# Antibody variants against a DUF3225 domain-containing protein

The target, a DUF3225 domain-containing protein from Micromonosporaceae: MEIDRADVVAEVTTAFAGYEQALVDGDAERICGYFWDSDRTVRFGLADHQYGLEEQRKWRAAQPPLPPGRRLVDPVITTFGLDLAVVTTRFGYVGTAATGRQTQTWVRLPVGWRIVTAHVSEPLPAAPEV

The starting antibody Fv: VH: EVQLVESGAEVKKPGSSVKVSCKASGYTFIDHSIHWVRQAPGQGLEWMGGISPRNGQTYYAQKFQGRVTITADESTSTAYMELSSLRSEDTAVYYCARDLGLDLDDEEVWGQGTTVTVSS VL: QSALTQPASVSGSLGQSVTISCTGTSSNLGKKNPASWYQQHPGKAPNLMIYETTRMSGVSNRFSGSKSGNTASLTISGLQAEDEADYYCSSYLVLNRYVFGGGTKLTVL

The predicted pose of the binder on its target:
């Protein structure tokens, strides 16, 4: 199994860029189009979770637009063979201190690259140390 | 004080390569991306690409894909941009810049620029 | 041909105001693509002046930025001789990519 084959990394980078643009645009249909169309597709959000793409469609249709100024911090795209990728990144919004983290598993399906699992988190506030 | 200091001017022949260095100081090198921007004589600014030094992830403008390689060396706090298969149109000043990041009270810092002249 | 369109030049008299426009598309200068403005004097590196509507530290309040639709604008009020420079807009694209406008030469008359 070849890791980070350049053409596969380029394909996943293009798909991930499309997803991030859809997310920034607030285009719920396009966002969901990057996910595997299955009842086994799972997304854990900051304060929510969706089991299956249908739950995610309903959730995204109800969401307000993201704030402006979204940036990715230290993104990593890793590919395993031709058909599997893991994409991780921190993200934040310029002018705020808070950052989140996201992890996505992407699989090349007959219809193209799709997110099959996604997880978004924020660090909890640490207990103060003196 | 945040500073980016670039390597000196270069004169190159067509078909060769150039590698410009950008030494950073005054901040934690892996906490900010470094970007490369060039400016041909009498022309505007052109973004070439950038790098996240923490993990080596690069981003390239489509125009330069395949000819530009951007790297970073954390141990020396230095970023590099290598442009291959040089043409006379690549004659320009090449800047490195540390991006703003997420903190508006931080600053975007630019190197002094490196002149690369491509002539036979 | 740059992805962001700026006028090639603008001019104004001392003490007047000028506005420099920067027009893109919904995909490169949309509501969620932050626009920035740079000033460049001859022989010097560009200097970031404004991120969206926020002035960077040390930038005079005579400089202001705005965005409406797919057009960002830089307004310089109370023009001074030292404002004569080249001005570039830029936009942040997803995955840490950037694009610049073609630049605008400001002449102070």
């Amino acid at each position: 199994m070849e890791i980070d084959r350049a053409d596969v990394v380029a394909e996943v980078t293009t798909a991930f860029a499309g997803y991030e643009q859809a997310l920034v645009d607030g285009d719920a249909e396009r966002i969901c189009g990057y996910f595997w169309d299955s009842d086994r597709t799972v997304r854990f959000g900051l304060a929510d979770h969706q089991y299956g793409l249908e739950e995610q469609r309903k959730w995204r249709a109800a969401q307000p637009p993201l704030p402006p100024g979204r940036r990715l911090v230290d993104p990593v795209i890793t590919t395993f063979g031709l058909d599997l990728a893991v994409v991780t990144t921190r993200f934040g919004y310029v002018g705020t201190a808070a950052t989140g983290r996201q992890t996505q598993t992407w699989v090349r399906l007959p219809v193209g690259w799709r997110i099959v699992t996604a997880h978004v988190s924020e660090p909890l506030p640490a207990a103060p140390e003196v | 004080e945040v500073q980016l200091v670039e390597s000196g001017a270069e004169v190159k022949k067509p078909g060769s390569s150039v590698k410009v260095s950008c030494k950073a100081s005054g901040y934690t090198f892996i906490d900010h991306s470094i970007h490369w921007v060039r400016q041909a004589p009498g022309q505007g600014l052109e973004w070439m690409g950038g790098i996240s030094p923490r993990n080596g992830q690069t981003y390239y403008a489509q125009k330069f894909q395949g000819r530009v390689t951007i790297t970073a060396d954390e141990s020396t706090s230095t970023a590099y941009m290598e442009l291959s298969s040089l043409r006379s149109e690549d004659t320009a000043v090449y800047y490195c810049a540390r991006d703003l990041g997420l903190d508006l009270d931080d600053e975007e810092v630019w190197g002094q620029g490196t002149t690369v002249t491509v002539s036979s | 041909q740059s992805a962001l369109t700026q006028p090639a030049s603008v001019s104004g008299s001392l003490g007047q105001s000028v506005t420099i426009s920067c027009t893109g598309t919904s995909s490169n200068l949309g509501k969620k693509n932050p626009a920035s403005w740079y000033q460049q004097h001859p022989g010097k590196a560009p200097n970031l002046m404004i991120y969206e509507t926020t002035r960077m530290s040390g930038v005079s309040n005579r400089f202001s930025g705005s965005k409406s639709g797919n057009t960002a604008s830089l307004t310089i009020s109370g023009l001074q001789a030292e404002d004569e420079a080249d001005y570039y807009c830029s936009s942040y694209l997803v995955l840490n990519r950037y694009v610049f406008g073609g630049g605008t030469k400001l002449t102070v008359l």

The site includes a helix bearing Ala17, Glu20, Gln21, Val24 and Asp25, a stretch of loop and strand from Pro68 to Ile77, and another between Arg90 and Thr99. Target residues have no prefix, while H: and L: mark the antibody's heavy and light chains, each numbered sequentially.

All structures and effects on binding here are computed predictions, not measurements. Each mutant is built on the best design so far, called the reference, and compared with it.

## 1. H:Asp99

What does asparagine in place of H:Asp99, in CDR-H3, do?

Result: The mutant is a far poorer predicted binder and is dropped. The aspartate forms a salt bridge with Arg71. Asparagine has nearly the same shape but no charge, so the charge probably matters. The mutant cannot be placed reliably on the target, leaving its contacts unknown.

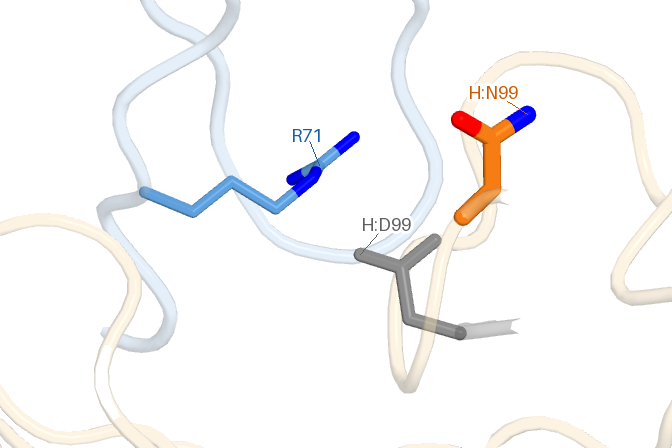
Asparagine in place of H:Asp99 near Arg71, with the old side chain gray, the new one orange and the target blue. Only one of the repeated predictions is pictured each time, with dashes for its possible hydrogen bonds; only those that persist from model to model count as bonds in the text.

## 2. L:Tyr98

How does aspartate in place of L:Tyr98, in CDR-L3, fare?

Result: Predicted binding is about the same, and the reference stays. Tyrosine hydrogen-bonds to Arg71, whereas aspartate makes no lasting target contact. Elsewhere, H:Asn55 and H:Leu102 lose some contacts, while H:Leu100 meets Val94 and L:Lys31 reaches Gln21 and Asp25. These shifts may cancel out.

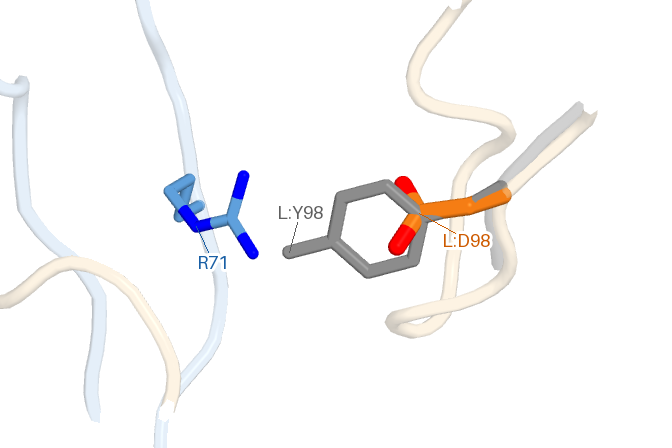
Aspartate in place of L:Tyr98, shown with Arg71.

## 3. L:Val94

What follows from tyrosine in place of L:Val94, in CDR-L3?

Result: This is a far poorer predicted binder, so valine stays. Valine rests against Ala17, Glu20 and Gln21 on the helix. A large ring may not fit there, though the mutant gives no dependable model in which to check.

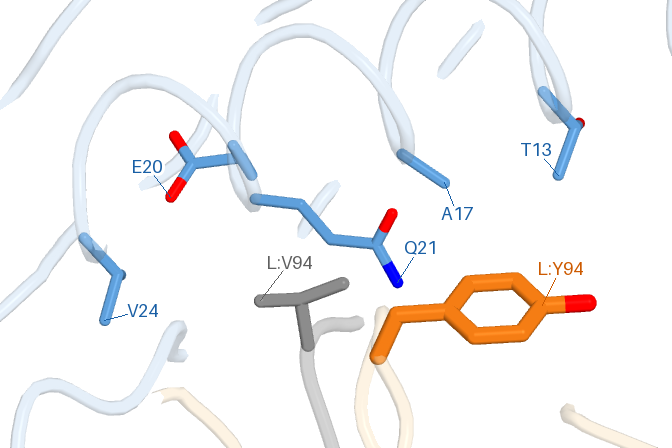
Tyrosine in place of L:Val94, with Ala17, Glu20, Gln21 and Val24.

## 4. L:Tyr51

What is the effect of isoleucine in place of the framework residue L:Tyr51?

Result: The change yields a far poorer predicted binder and is discarded. Tyrosine lies against the target's Val94, and the shorter, branched isoleucine may be unable to replace its broad ring. The mutant complex is too uncertain to show new contacts.

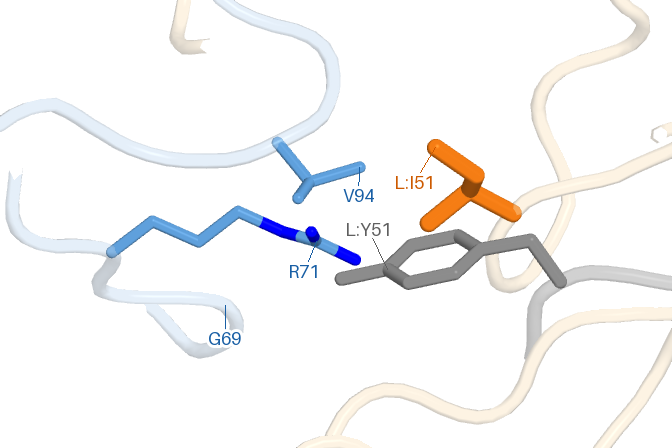
Isoleucine in place of L:Tyr51, with the target's Gly69, Arg71 and Val94.

## 5. L:Asn96

How does arginine in place of L:Asn96, in CDR-L3, compare?

Result: It makes a poorer predicted binder, and asparagine is retained. Both residues hydrogen-bond to the backbone of Leu72, but arginine brings a positive charge close to Arg71, and L:Leu95 loses contact with Leu72. Repulsion and lost packing plausibly outweigh a new backbone hydrogen bond from H:Leu100 to Arg71.

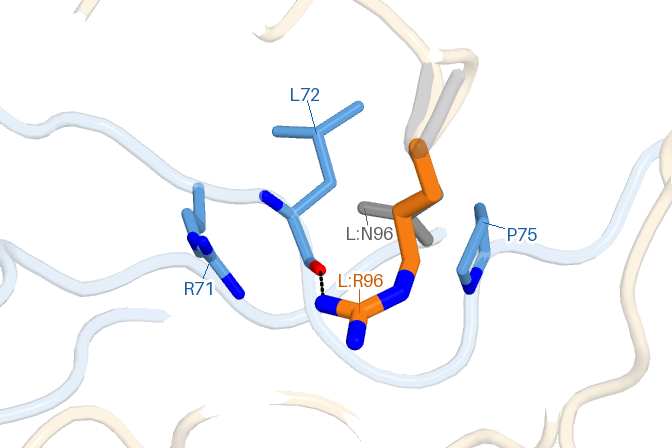
Arginine in place of L:Asn96, with Arg71, Leu72 and Pro75.

## 6. H:Asn55

What happens with threonine in place of H:Asn55, in CDR-H2?

Result: The mutant is a better predicted binder and becomes the reference. Asparagine hydrogen-bonds to the backbone of Asp74 and Pro75 and touches Val76. Threonine gives up those bonds and sits against Asp74 and Val76. Its compact, methyl-bearing side chain may fit this surface more snugly.

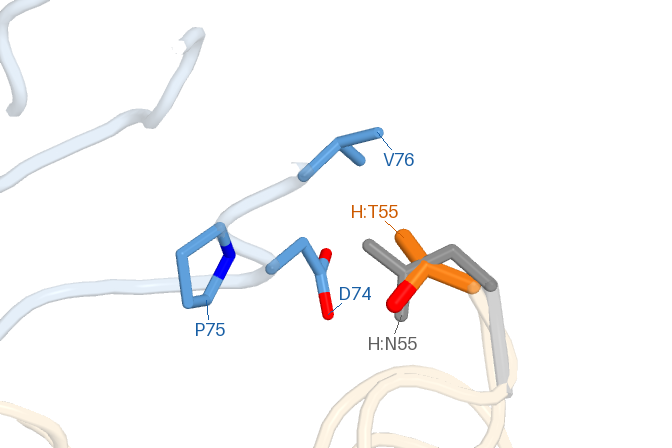
Threonine in place of H:Asn55, with Asp74, Pro75 and Val76.

## 7. H:Gln57

What does phenylalanine in place of H:Gln57, in CDR-H2, do?

Result: A far better predicted binder emerges and takes over as the reference. Glutamine only grazes Pro75, Val76 and Ile77, while phenylalanine settles against Pro75 and Ile77. Covering this hydrophobic patch probably explains the gain. H:Thr55 also acquires a hydrogen bond to the Pro75 backbone, although H:Tyr59, H:Leu102 and L:Val94 lose some packing.

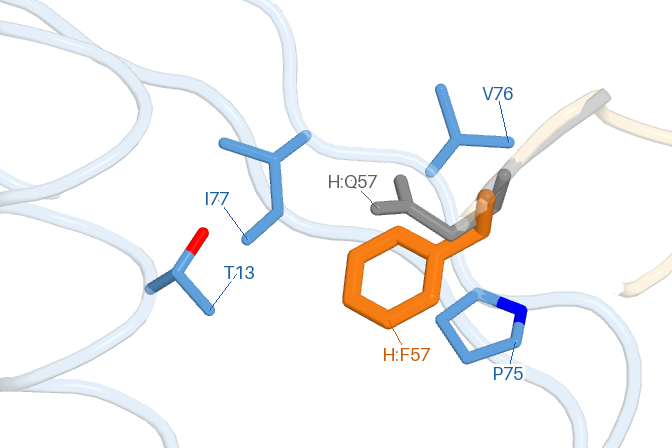
Phenylalanine in place of H:Gln57, with Pro75, Val76 and Ile77.

## 8. H:Ile30

How does threonine in place of H:Ile30, in CDR-H1, fare?

Result: The mutant is a comparable predicted binder and is not adopted. Either residue merely brushes Asp74, which suggests that a smaller, more polar side chain has little to gain or lose here.

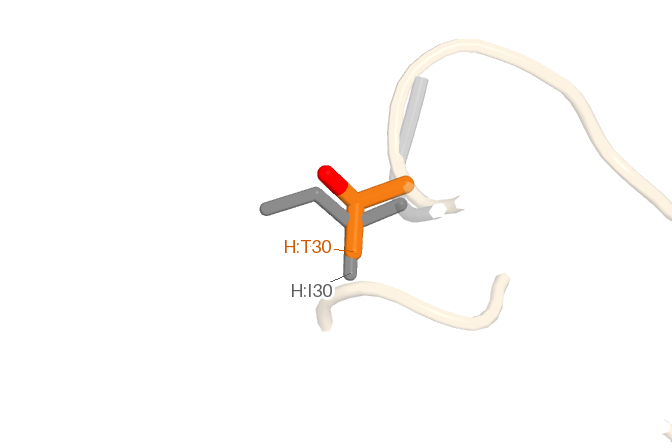
Threonine in place of H:Ile30, with no target residue near enough to be drawn.

## 9. L:Lys32

What comes of asparagine in place of L:Lys32, in CDR-L1?

Result: Predicted binding hardly moves, so lysine stays. Both residues touch Val24. Lysine hydrogen-bonds to the backbone of Leu66 and asparagine to that of Val24, apparently an even exchange. H:Tyr59 regains contact with Pro75 without evident benefit.

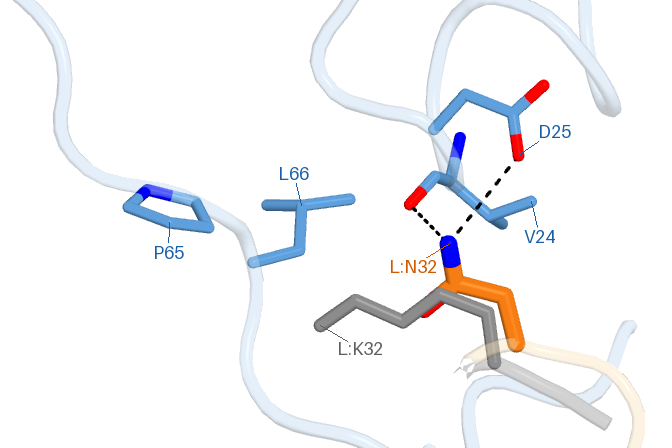
Asparagine in place of L:Lys32, with Val24, Asp25 and Leu66.

## 10. H:Arg54

How does lysine in place of H:Arg54, in CDR-H2, compare?

Result: The two designs are similar predicted binders, and the reference stands. Arginine lies against Asp74 and forms a salt bridge with it, but also approaches the positive Arg90. Lysine keeps only the packing, so losing the attraction may be offset by losing the repulsion.

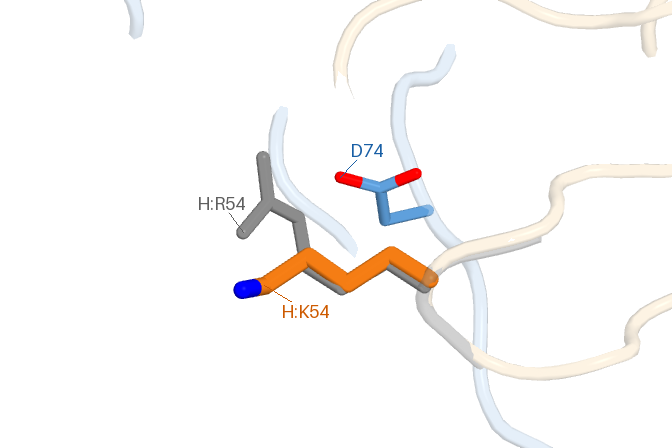
Lysine in place of H:Arg54, shown with Asp74.

## 11. H:Ser33

What is the effect of glutamate in place of H:Ser33, in CDR-H1?

Result: This mutant is a better predicted binder and is the new reference. Serine has no consistent target contact and glutamate only skims Leu72, so direct contacts do not explain the gain. Elsewhere, L:Pro34 and L:Tyr92 meet Gly69, and L:Tyr92 hydrogen-bonds to the Arg70 backbone, while the light chain loses packing against Phe16, Glu20 and Val24. The added negative charge might suit the region around Arg71, but no salt bridge appears.

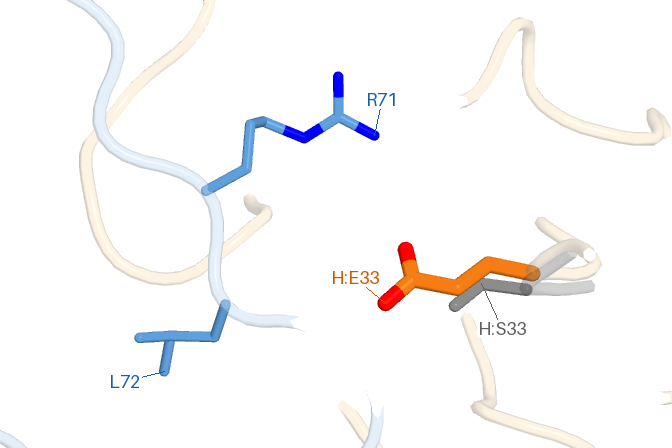
Glutamate in place of H:Ser33, with Arg71 and Leu72.

## 12. L:Leu95

What happens with tyrosine in place of L:Leu95, in CDR-L3?

Result: Predicted binding stays about level, and leucine is kept. Leucine touches Ala17 and Glu20. Tyrosine also reaches Phe16 and Leu72, and L:Lys32 returns to Val24. There seems to be room for a ring, but the wider contact brings no clear advantage.

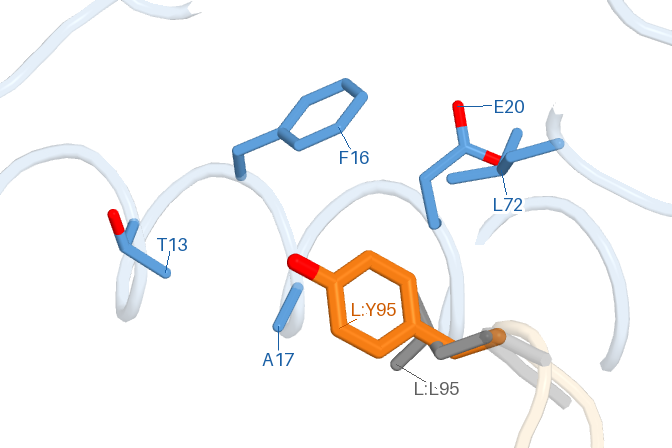
Tyrosine in place of L:Leu95, with Phe16, Ala17, Glu20 and Leu72.

## 13. L:Pro34

What does aspartate in place of L:Pro34, in CDR-L1, do?

Result: It gives a roughly equal predicted binder and is not carried forward. Proline's contact with Gly69 gives way to a salt bridge with Arg71, and packing against the helix returns. However, L:Lys32 loses its salt bridge with Asp25, and L:Tyr92 loses its Gly69 contact and its hydrogen bond to Arg70. Gains and losses appear to balance.

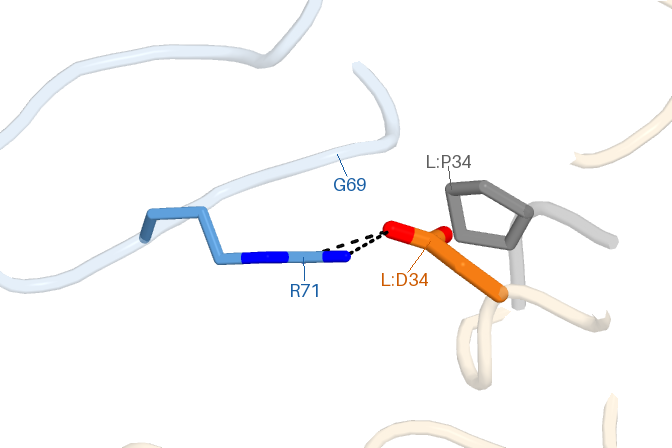
Aspartate in place of L:Pro34, with Gly69 and Arg71.

## 14. H:Phe57

How does tyrosine in place of H:Phe57, in CDR-H2, fare?

Result: As a predicted binder the mutant is on a par with the reference, which keeps phenylalanine. Both rings cover Pro75 and Ile77, and L:Lys32 regains contact with Val24. The ring seems to be what counts, with the hydroxyl adding little.

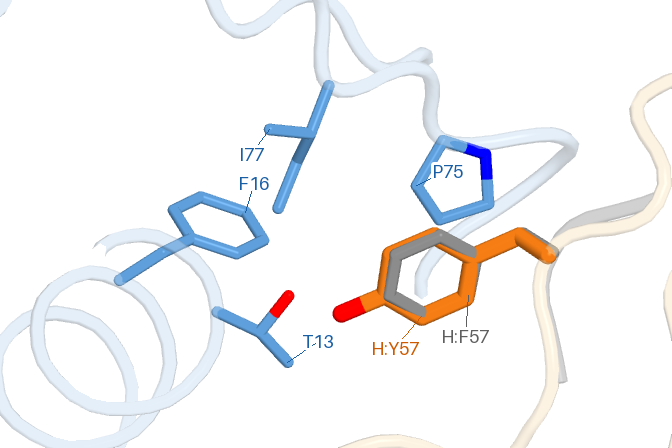
Tyrosine in place of H:Phe57, with Pro75 and Ile77.

## 15. H:Gly101

What follows from tyrosine in place of H:Gly101, in CDR-H3?

Result: Predicted binding is essentially unchanged, and glycine remains. Glycine scarcely reaches the target's Val94, while tyrosine leans on Val73 and hydrogen-bonds to Arg90. The contacts do not explain why this brings no gain.

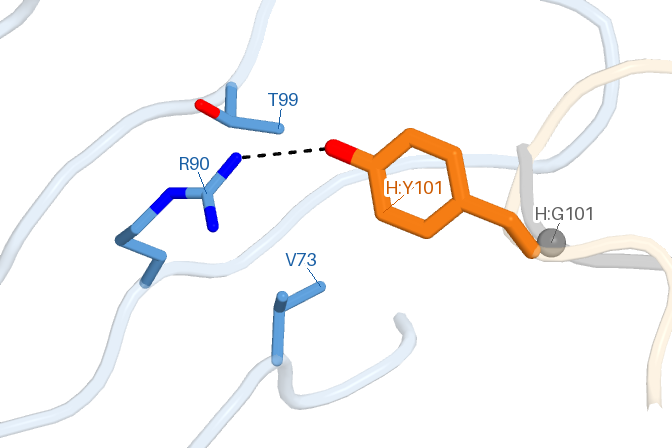
Tyrosine in place of H:Gly101, with Val73, Arg90 and Thr99.

## The best design

The last reference carries H:Glu33, H:Thr55 and H:Phe57. It is a far better predicted binder than the start, and its interface is modelled with confidence.

Its sequence: VH: EVQLVESGAEVKKPGSSVKVSCKASGYTFIDHEIHWVRQAPGQGLEWMGGISPRTGFTYYAQKFQGRVTITADESTSTAYMELSSLRSEDTAVYYCARDLGLDLDDEEVWGQGTTVTVSS VL: QSALTQPASVSGSLGQSVTISCTGTSSNLGKKNPASWYQQHPGKAPNLMIYETTRMSGVSNRFSGSKSGNTASLTISGLQAEDEADYYCSSYLVLNRYVFGGGTKLTVL

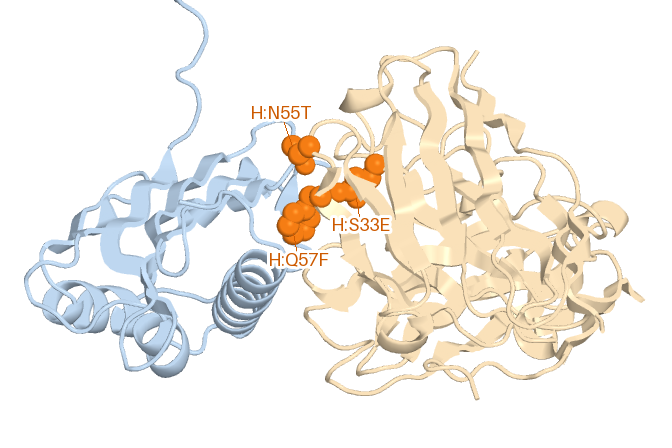
The whole final complex, with the target pale blue, the binder pale orange and the side chains that differ from the start as orange spheres.

## What this target wants from a binder

The predictions favor an aromatic ring at H:57, either phenylalanine or tyrosine, over Pro75 and Ile77. Beside it they prefer threonine to asparagine at H:55, while H:Ser52 and H:Arg54 engage Asp74. They also favor acidic residues at H:33 and H:99, although the reason at H:33 is unclear and the starting salt bridge of H:Asp99 is not among the final contacts.

The target's Val94 is covered by H:Leu102, H:Leu104 and L:Tyr51, where tyrosine is strongly preferred to isoleucine. Against the helix, the predictions favor compact valine at L:94 and accept leucine or tyrosine at L:95. Neutral, polar L:Asn96 bonds to the Leu72 backbone, and L:Tyr92 lies along Gly69 to Arg71.

The predictions argue against neutralizing H:Asp99, removing the ring at L:51, putting a bulky ring at L:94 or placing a positive charge beside Arg71 at L:96. Added contacts alone, as at L:95 and H:101, do not ensure a better predicted binder.